# Design review of a minibinder against a Streptomyces plasmid stabilization protein

The target was a plasmid stabilization protein from Streptomyces.

Target sequence: MGRHTPRRARIVFYDVAQEQIEKMTEAERLRLDPVLAAVSRNPEIGVPSKHGAVREHRADGVRILYVPTALGTLVLVAYIETD

Starting binder sequence: MSKLELVEKLLRKAKKENTPPDEAKKVVVEIIEEMKDVDEVMDFADKVFDLIGKIVEKVEKQFDEFDLKLAEAMIDKAHKLLKENGKSWDYLFQ

Co-folded model of the target and the binder:
Amino acid sequence: MGRHTPRRARIVFYDVAQEQIEKMTEAERLRLDPVLAAVSRNPEIGVPSKHGAVREHRADGVRILYVPTALGTLVLVAYIETD
Amino acid sequence: MSKLELVEKLLRKAKKENTPPDEAKKVVVEIIEEMKDVDEVMDFADKVFDLIGKIVEKVEKQFDEFDLKLAEAMIDKAHKLLKENGKSWDYLFQ
Repeated sequence: MGRHTPRRARIVFYDVAQEQIEKMTEAERLRLDPVLAAVSRNPEIGVPSKHGAVREHRADGVRILYVPTALGTLVLVAYIETD
Repeated sequence: MSKLELVEKLLRKAKKENTPPDEAKKVVVEIIEEMKDVDEVMDFADKVFDLIGKIVEKVEKQFDEFDLKLAEAMIDKAHKLLKENGKSWDYLFQ
């Protein structure tokens, strides 16, 4: 039961990213949800920045910049971009 | 004592004394306050995140909120420096 349940990282939004989400259309939010889910399931999926601290993940015209913290138990989303 | 060694001492103390998350943000801001280069801040942040991960993996879940406050402080500083220098987050991926 518990050992077969995938662990997921908790997603927390930096204030700037929270403000971006509040301005998104419903269609943009629907495209954002799978991107967040992918990072929540595997915080290491994104491409690391040159310093490694910030990663980016892109799918379906959505890009997020995020920080995997606490070895993937928390993910801080720093910035969101939609096409 | 290096800035990273100060953070490690803070993290170990927080483990023993259950330090409130907001206090972590305050202390880290003091440590990074004089940094004027976003590359310096992000290099430090990467090392701090690695250190936090090792401690959290080994010890206690209460550091999750503590981790968040440390990360927010460093991300906030980096964001300010990028803006002051007319740069976007894309700078970090070049």

All structures and binding outcomes here are computational predictions, and none has been measured.

## Trial 1: D39E and M42F

With D39E and M42F, both in the binder's third helix, computed binding went up sharply. D39 had formed a salt bridge with target K50 and a hydrogen bond to target H51, whereas E39 only rested against H51. F42 lay against target H51 and V54, as the methionine had, and its rigid ring may have filled that spot better.

Further along, binder F49 and I52 reached target A70, and I52 replaced binder E57 against target L71, while binder Y91 left target K50. Neither change was tested alone, and both entered the baseline.

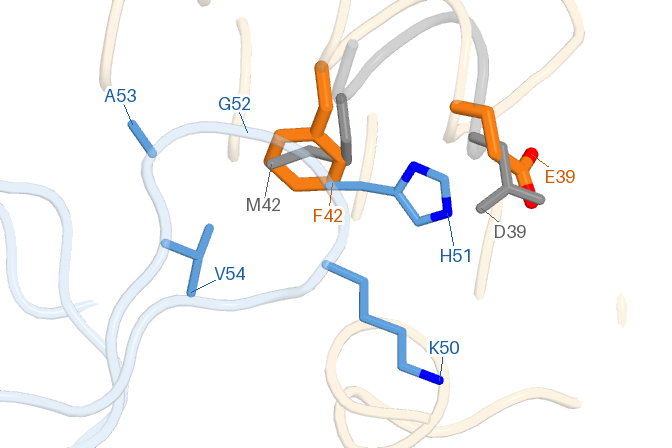
D39E and M42F near target K50, H51 and V54, with old side chains in gray, new ones in orange and target residues in blue. These views use one predicted model apiece and draw its polar contacts as dashes; a bond that most other predictions lack is treated as absent in the text.

## Trial 2: I75F

I75F, in the fourth helix, was predicted to be very harmful. The isoleucine had nestled among target Y14, V67, L76 and A78. The phenylalanine traded Y14 for target V54, and binder D67 lost its hold on the target loop from T69 to L71, hydrogen bonds included. The ring probably fitted poorly enough to disturb the helix's seating. The baseline kept I75.

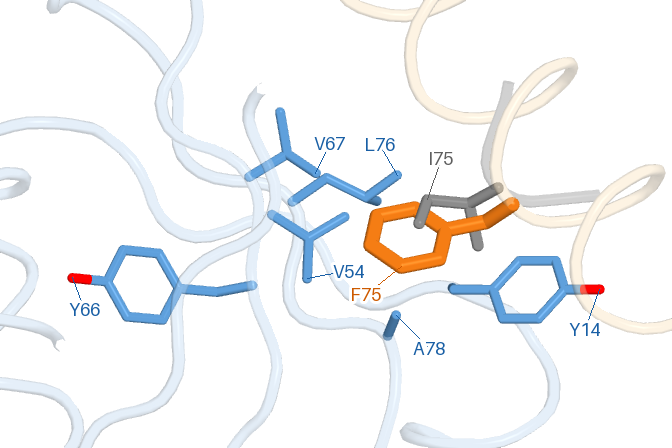
I75F among target Y14, V54, V67, L76 and A78.

## Trial 3: E60M and W89F

Computed binding fell steeply with E60M and W89F, and neither was kept. E60, in a binder loop, had only grazed target L71, and M60 made no lasting contact. In the fifth helix, F89 still met target L65 and Y79, but binder V59 left target T73. The smaller ring may have covered its patch less fully than tryptophan, though the effects of the two changes could not be separated.

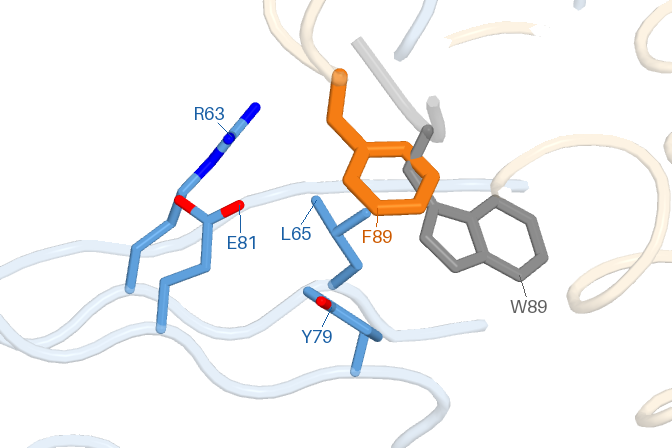
W89F beside target R63, L65, Y79 and E81.

## Trial 4: E72D and L92V

The pair E72D and L92V was expected to hurt badly. Binder E72, in the fourth helix, had leaned on target L76. In a shifted pose, D72 instead hydrogen-bonded to the backbone of target V16 and sat close to target D15, where the like charges may have repelled.

V92 preserved the backbone hydrogen bond with target K50. The third helix gained contacts around target S49, H51 and V54, but lost those with target A70 and the one made by binder E39. The baseline stood.

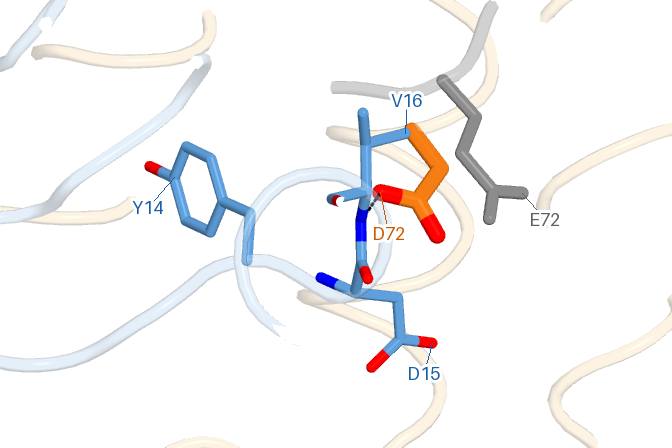
E72D near target Y14, D15 and V16, with the old binder laid onto the new pose.

## Trial 5: I75F and D76I

Combining I75F with D76I sent computed binding far below the baseline. F75 moved off target Y14 and L76 toward target V54 and Y66. Binder I76 still touched Y14 but could not supply the aspartate's hydrogen bond. Binder D67 again lost target T69 and A70. Since I75F had been damaging alone, the cost of D76I remained unknown, and both were dropped.

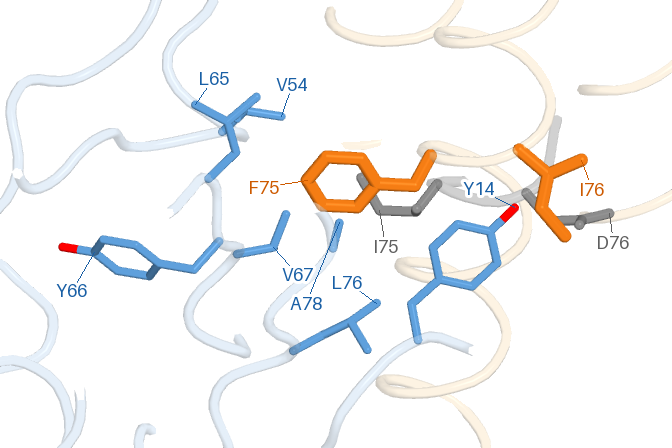
I75F and D76I with target Y14, V54, Y66, V67, L76 and A78.

## Trial 6: G53I and F93L

G53I with F93L was predicted to be strongly harmful and was not carried forward. Binder position 53, in the third helix, only skimmed the target before and after. F93, in the fifth helix, had been surrounded by target P48, S49, V54, R55, E56 and L65. Leucine reached just E56 and L65, and the backbone hydrogen bond between binder L92 and target K50 disappeared. Although binder L68 gained target L76, the underfilled pocket seemed the likelier cause.

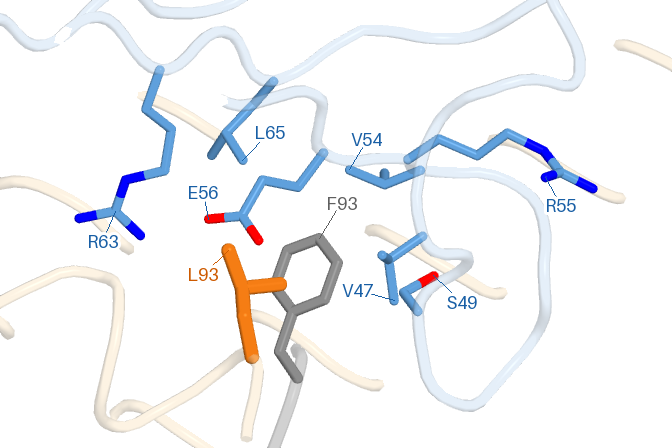
F93L among target S49, V54, R55, E56 and L65.

## Trial 7: L92V and F93I

A large drop in computed binding followed L92V and F93I, leaving the baseline as it was. I93 retained target S49, E56 and L65 but lost the rest of the pocket, and binder F49 and I52 came away from the target loop around A70. V92 lacked the backbone bond to target K50. Valine had kept that bond in trial 4, which suggested that the F93 ring helped hold the neighboring backbone in place.

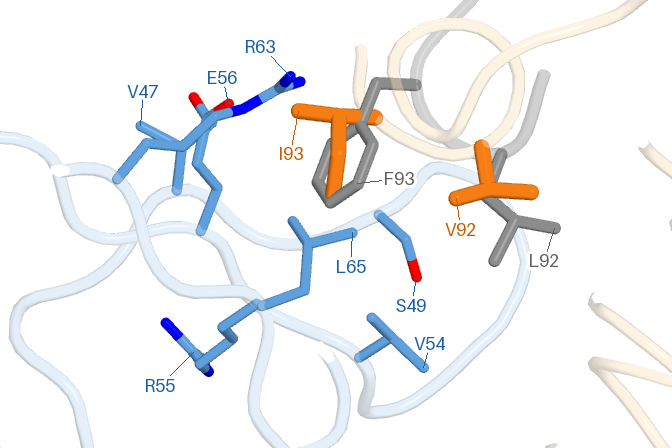
L92V and F93I near target S49, V54, R55, E56 and L65.

## Trial 8: F42V

On its own, F42V was expected to hurt greatly. The phenylalanine had covered target H51 and V54, while the short valine scarcely reached target A53 and V54. The pose shifted, binder F49 and I52 lost the target loop around A70, and binder E72 approached the like-charged target D15. A large side chain at position 42 apparently helped seat the whole third helix, and F42 stayed.

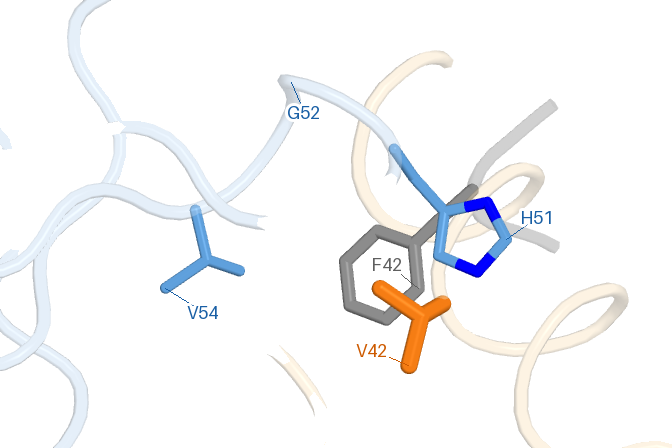
F42V beside target H51, G52 and V54.

## Trial 9: E60Q

E60Q lowered computed binding, though less severely than the preceding changes, and was not kept. Glutamate and glutamine alike only brushed target L71 from their binder loop. The change removed a negative charge at nearly constant size, but the contacts did not explain the result.

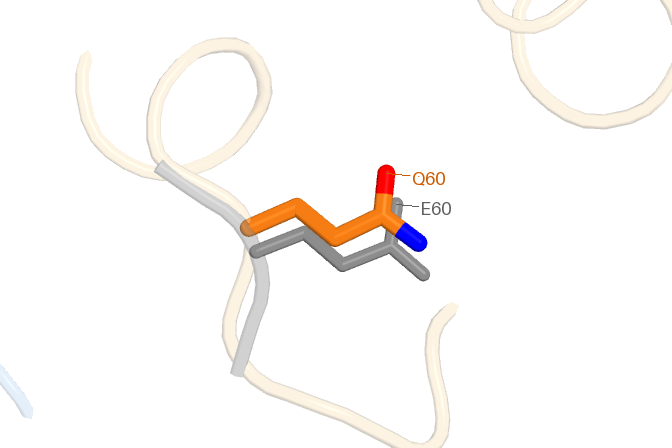
E60Q, with no target residue close enough to be drawn.

## Trial 10: F63V

F63V, in the fourth helix, was predicted to do substantial harm. F63 had made only glancing contact with target L71. The valine lay against target V12 and L76, but in a different binder pose, so these were not simple additions to the old interface. The ring may have supported the binder's own shape. The baseline retained F63.

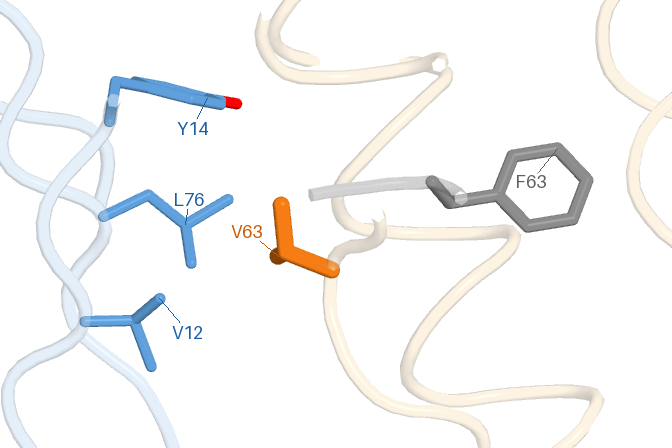
F63V near target V12, Y14 and L76, with the old binder laid onto the new pose.

## Trial 11: E72F and H79M

Computed binding went down heavily with E72F and H79M, both in the fourth helix. F72 spread beyond target L76 onto target V12, F13 and Y14. M79 gave up the histidine's hydrogen bond to Y14 and touched target Y79 instead.

As the pose shifted, binder E39 formed a salt bridge with target K50 and binder F63 met target L74, but the third helix lost contacts with target A70 and L71. The added nonpolar contact evidently did not make up for the losses, and both changes were discarded.

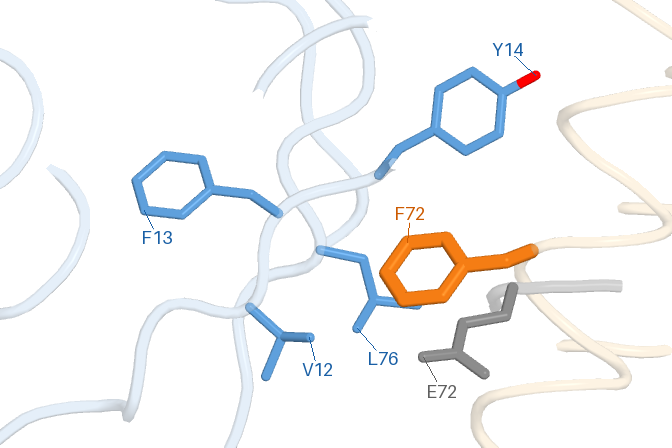
E72F with target V12, F13, Y14 and L76.

## Trial 12: A71Y and H79I

Together, A71Y and H79I were predicted to be highly harmful, and neither was adopted. The small binder A71 had fitted against target V67 and L76, whereas tyrosine met target V67 and T69. Binder D67 lost its hydrogen bond to T69 and binder F49 lost V67, possibly through crowding. I79 stayed against target Y14 without the histidine's hydrogen bond, so either change could have contributed.

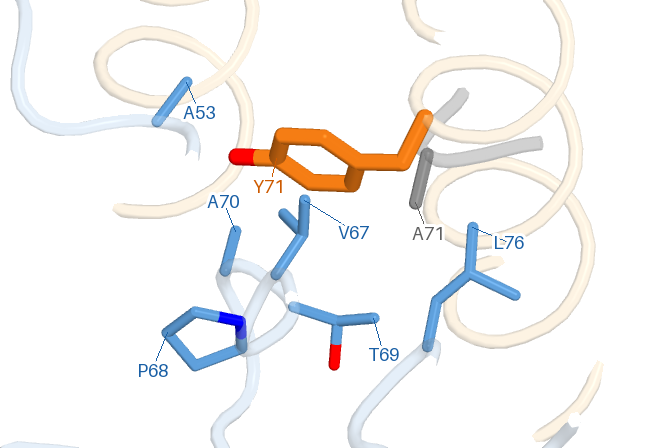
A71Y among target V67, T69, A70 and L76.

## Trial 13: I75W and L92Q

I75W and L92Q brought a severe fall in computed binding, so the baseline held. The binder could not be placed reliably, leaving no new contacts to interpret. I75 had occupied the patch around target V67 and A78, and L92 had bonded to the backbone of target K50. Given the result for I75F, the still larger tryptophan was a plausible cause.

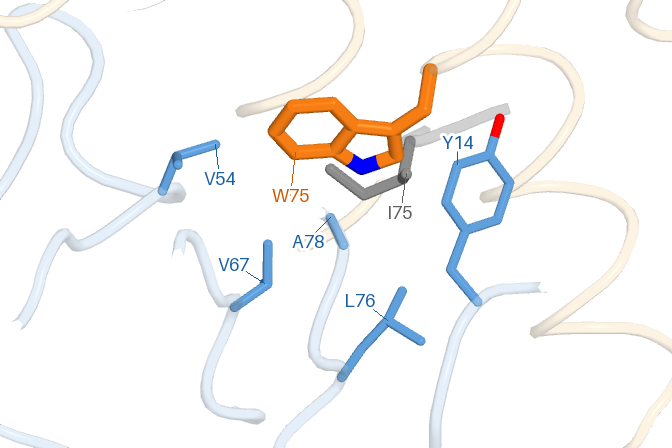
I75W with target Y14, V54, V67, L76 and A78.

## Trial 14: K16E and E34S

K16E and E34S were predicted to be helpful, and both joined the baseline. They sat in the binder's first and second helices, respectively, and neither position made persistent target contact before or after. The contacts therefore offered no explanation. An effect on the binder's fold or overall charge was possible, but could not be assigned to either change.

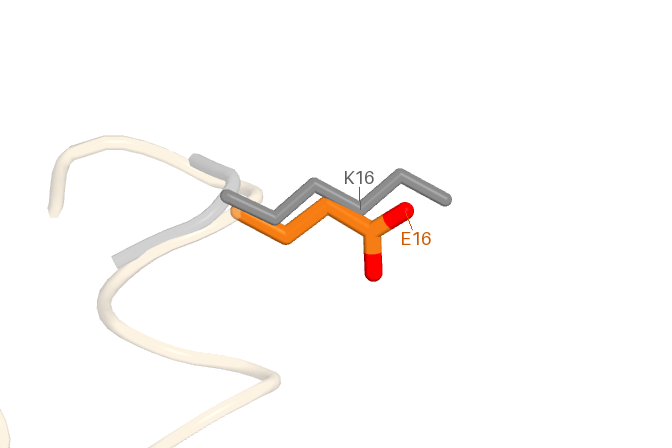
K16E, with no target residue near enough to be shown.

## Trial 15: I75M and D76V

Against the updated baseline, I75M and D76V were expected to hurt considerably, and were dropped. M75 kept target V67 and A78 but exchanged target Y14 and L76 for V54. Binder V76 lost Y14 altogether, including the hydrogen bond.

Binder D67 again parted from target T69 and A70, and new contacts with target L74 and K50 did not compensate. The resemblance to I75F suggested that position 75 needed isoleucine's compact, branched shape as well as its hydrophobicity.

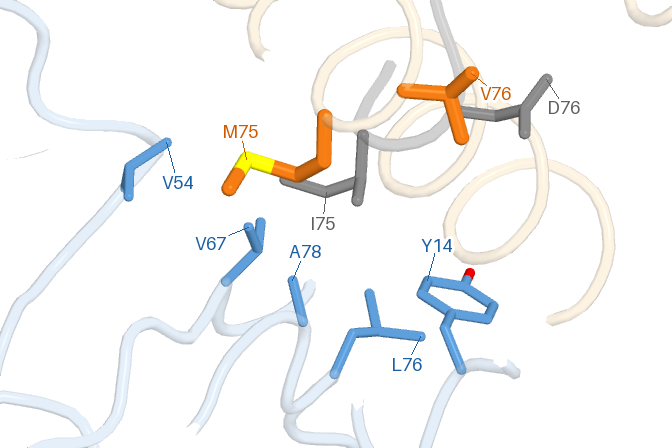
I75M and D76V near target Y14, V54, V67, L76 and A78.

## Trial 16: V59E and F93D

With V59E and F93D, computed binding plunged, and the model gave no dependable placement of the binder. V59 had rested on target T73 from a binder loop, and F93 had filled the pocket between target P48 and L65. Both changes put a charge where a nonpolar side chain had been, and aspartate near target E56 was probably especially costly. Neither was retained.

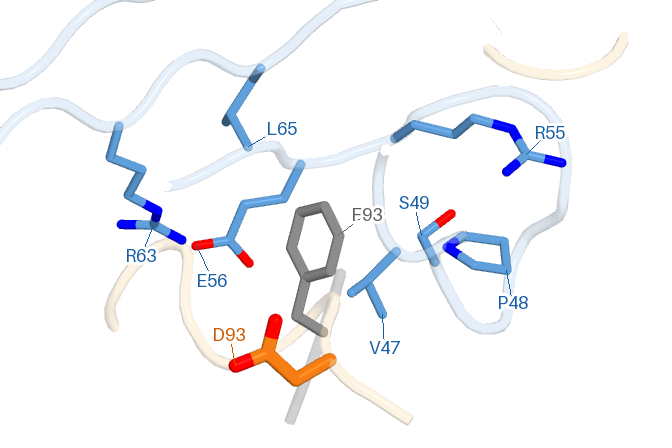
F93D with target P48, S49, R55, E56 and L65.

## Trial 17: D64E

D64E, in the fourth helix, raised computed binding and became part of the baseline. The aspartate had hydrogen-bonded to target T73. Glutamate kept that bond and also lay along target T73 and L74. Its extra methylene probably supplied the reach for closer packing while preserving the charge and the polar contact.

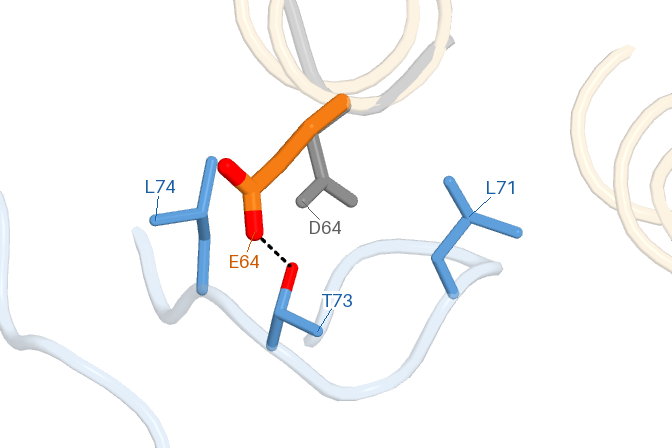
D64E beside target L71, T73 and L74.

## Trial 18: F42E and F49L

The third-helix changes F42E and F49L were predicted to be very harmful, and the baseline was left unchanged. No trustworthy pose emerged. F42 had covered target H51 and V54, and F49 had spanned target A53, V67 and A70. Removing both rings likely stripped away much of this helix's nonpolar footing, although the share due to F49L was unknown.

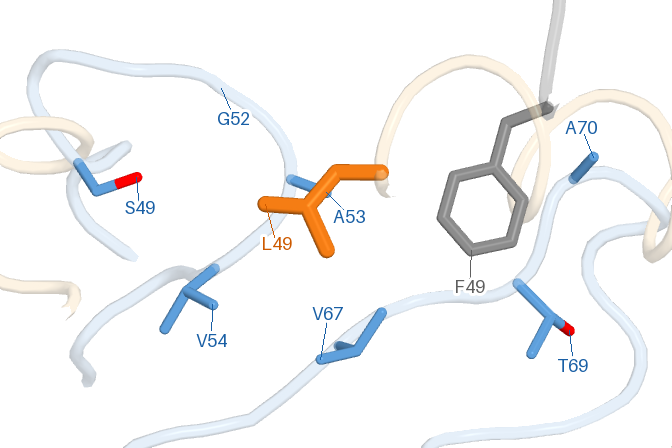
F49L near target A53, V67 and A70, with the variant laid onto the earlier design's pose.

## The design with K16E, E34S, D39E, M42F and D64E

The best design overall came from trial 17. Its computed binding was far above that of the starting binder, and its interface was predicted with confidence.

Final binder sequence: MSKLELVEKLLRKAKEENTPPDEAKKVVVEIIESMKDVEEVFDFADKVFDLIGKIVEKVEKQFEEFDLKLAEAMIDKAHKLLKENGKSWDYLFQ

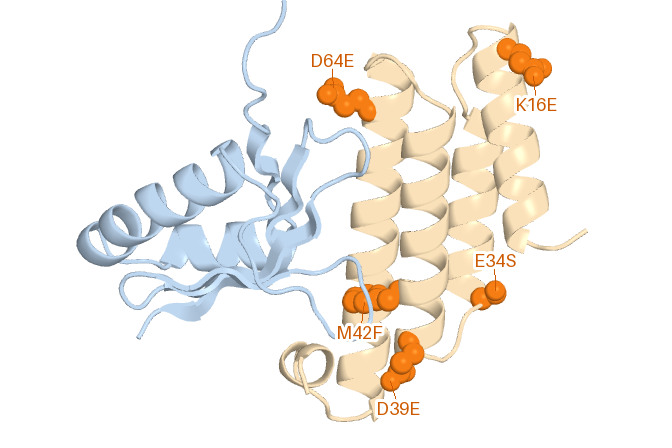
The whole final complex, with the target in pale blue, the binder in pale orange and the side chains that differ from the start as orange spheres.

## What this target wants from a binder

The predictions favored a broad nonpolar interface with closely matched side chain sizes. Aromatic rings suited binder position 42, against target H51 and V54, and position 93, in the pocket lined by target P48, V54 and L65. Binder F49 and W89 also carried contacts, although they, like F93, were only replaced in paired changes. The center favored compact residues, with binder I75 and probably A71 fitting against target V67 and L76.

Polar contacts framed this core in the best model. Binder E64 hydrogen-bonded to target T73, binder D67 to the target loop from T69 to L71, and binder D76 and H79 to target Y14. Binder D90 formed a salt bridge with target R63, and the backbone of binder L92 paired with that of target K50.

The predictions disfavored shrinking or charging the aromatic anchors, adding bulk at the center and, less certainly, bringing an acid close to target D15. Binder E60 and F63 were also best left alone despite their faint contacts. The most frequent warning sign was lost contact with the target loop around A70, which accompanied weaker computed binding even when new contacts formed elsewhere.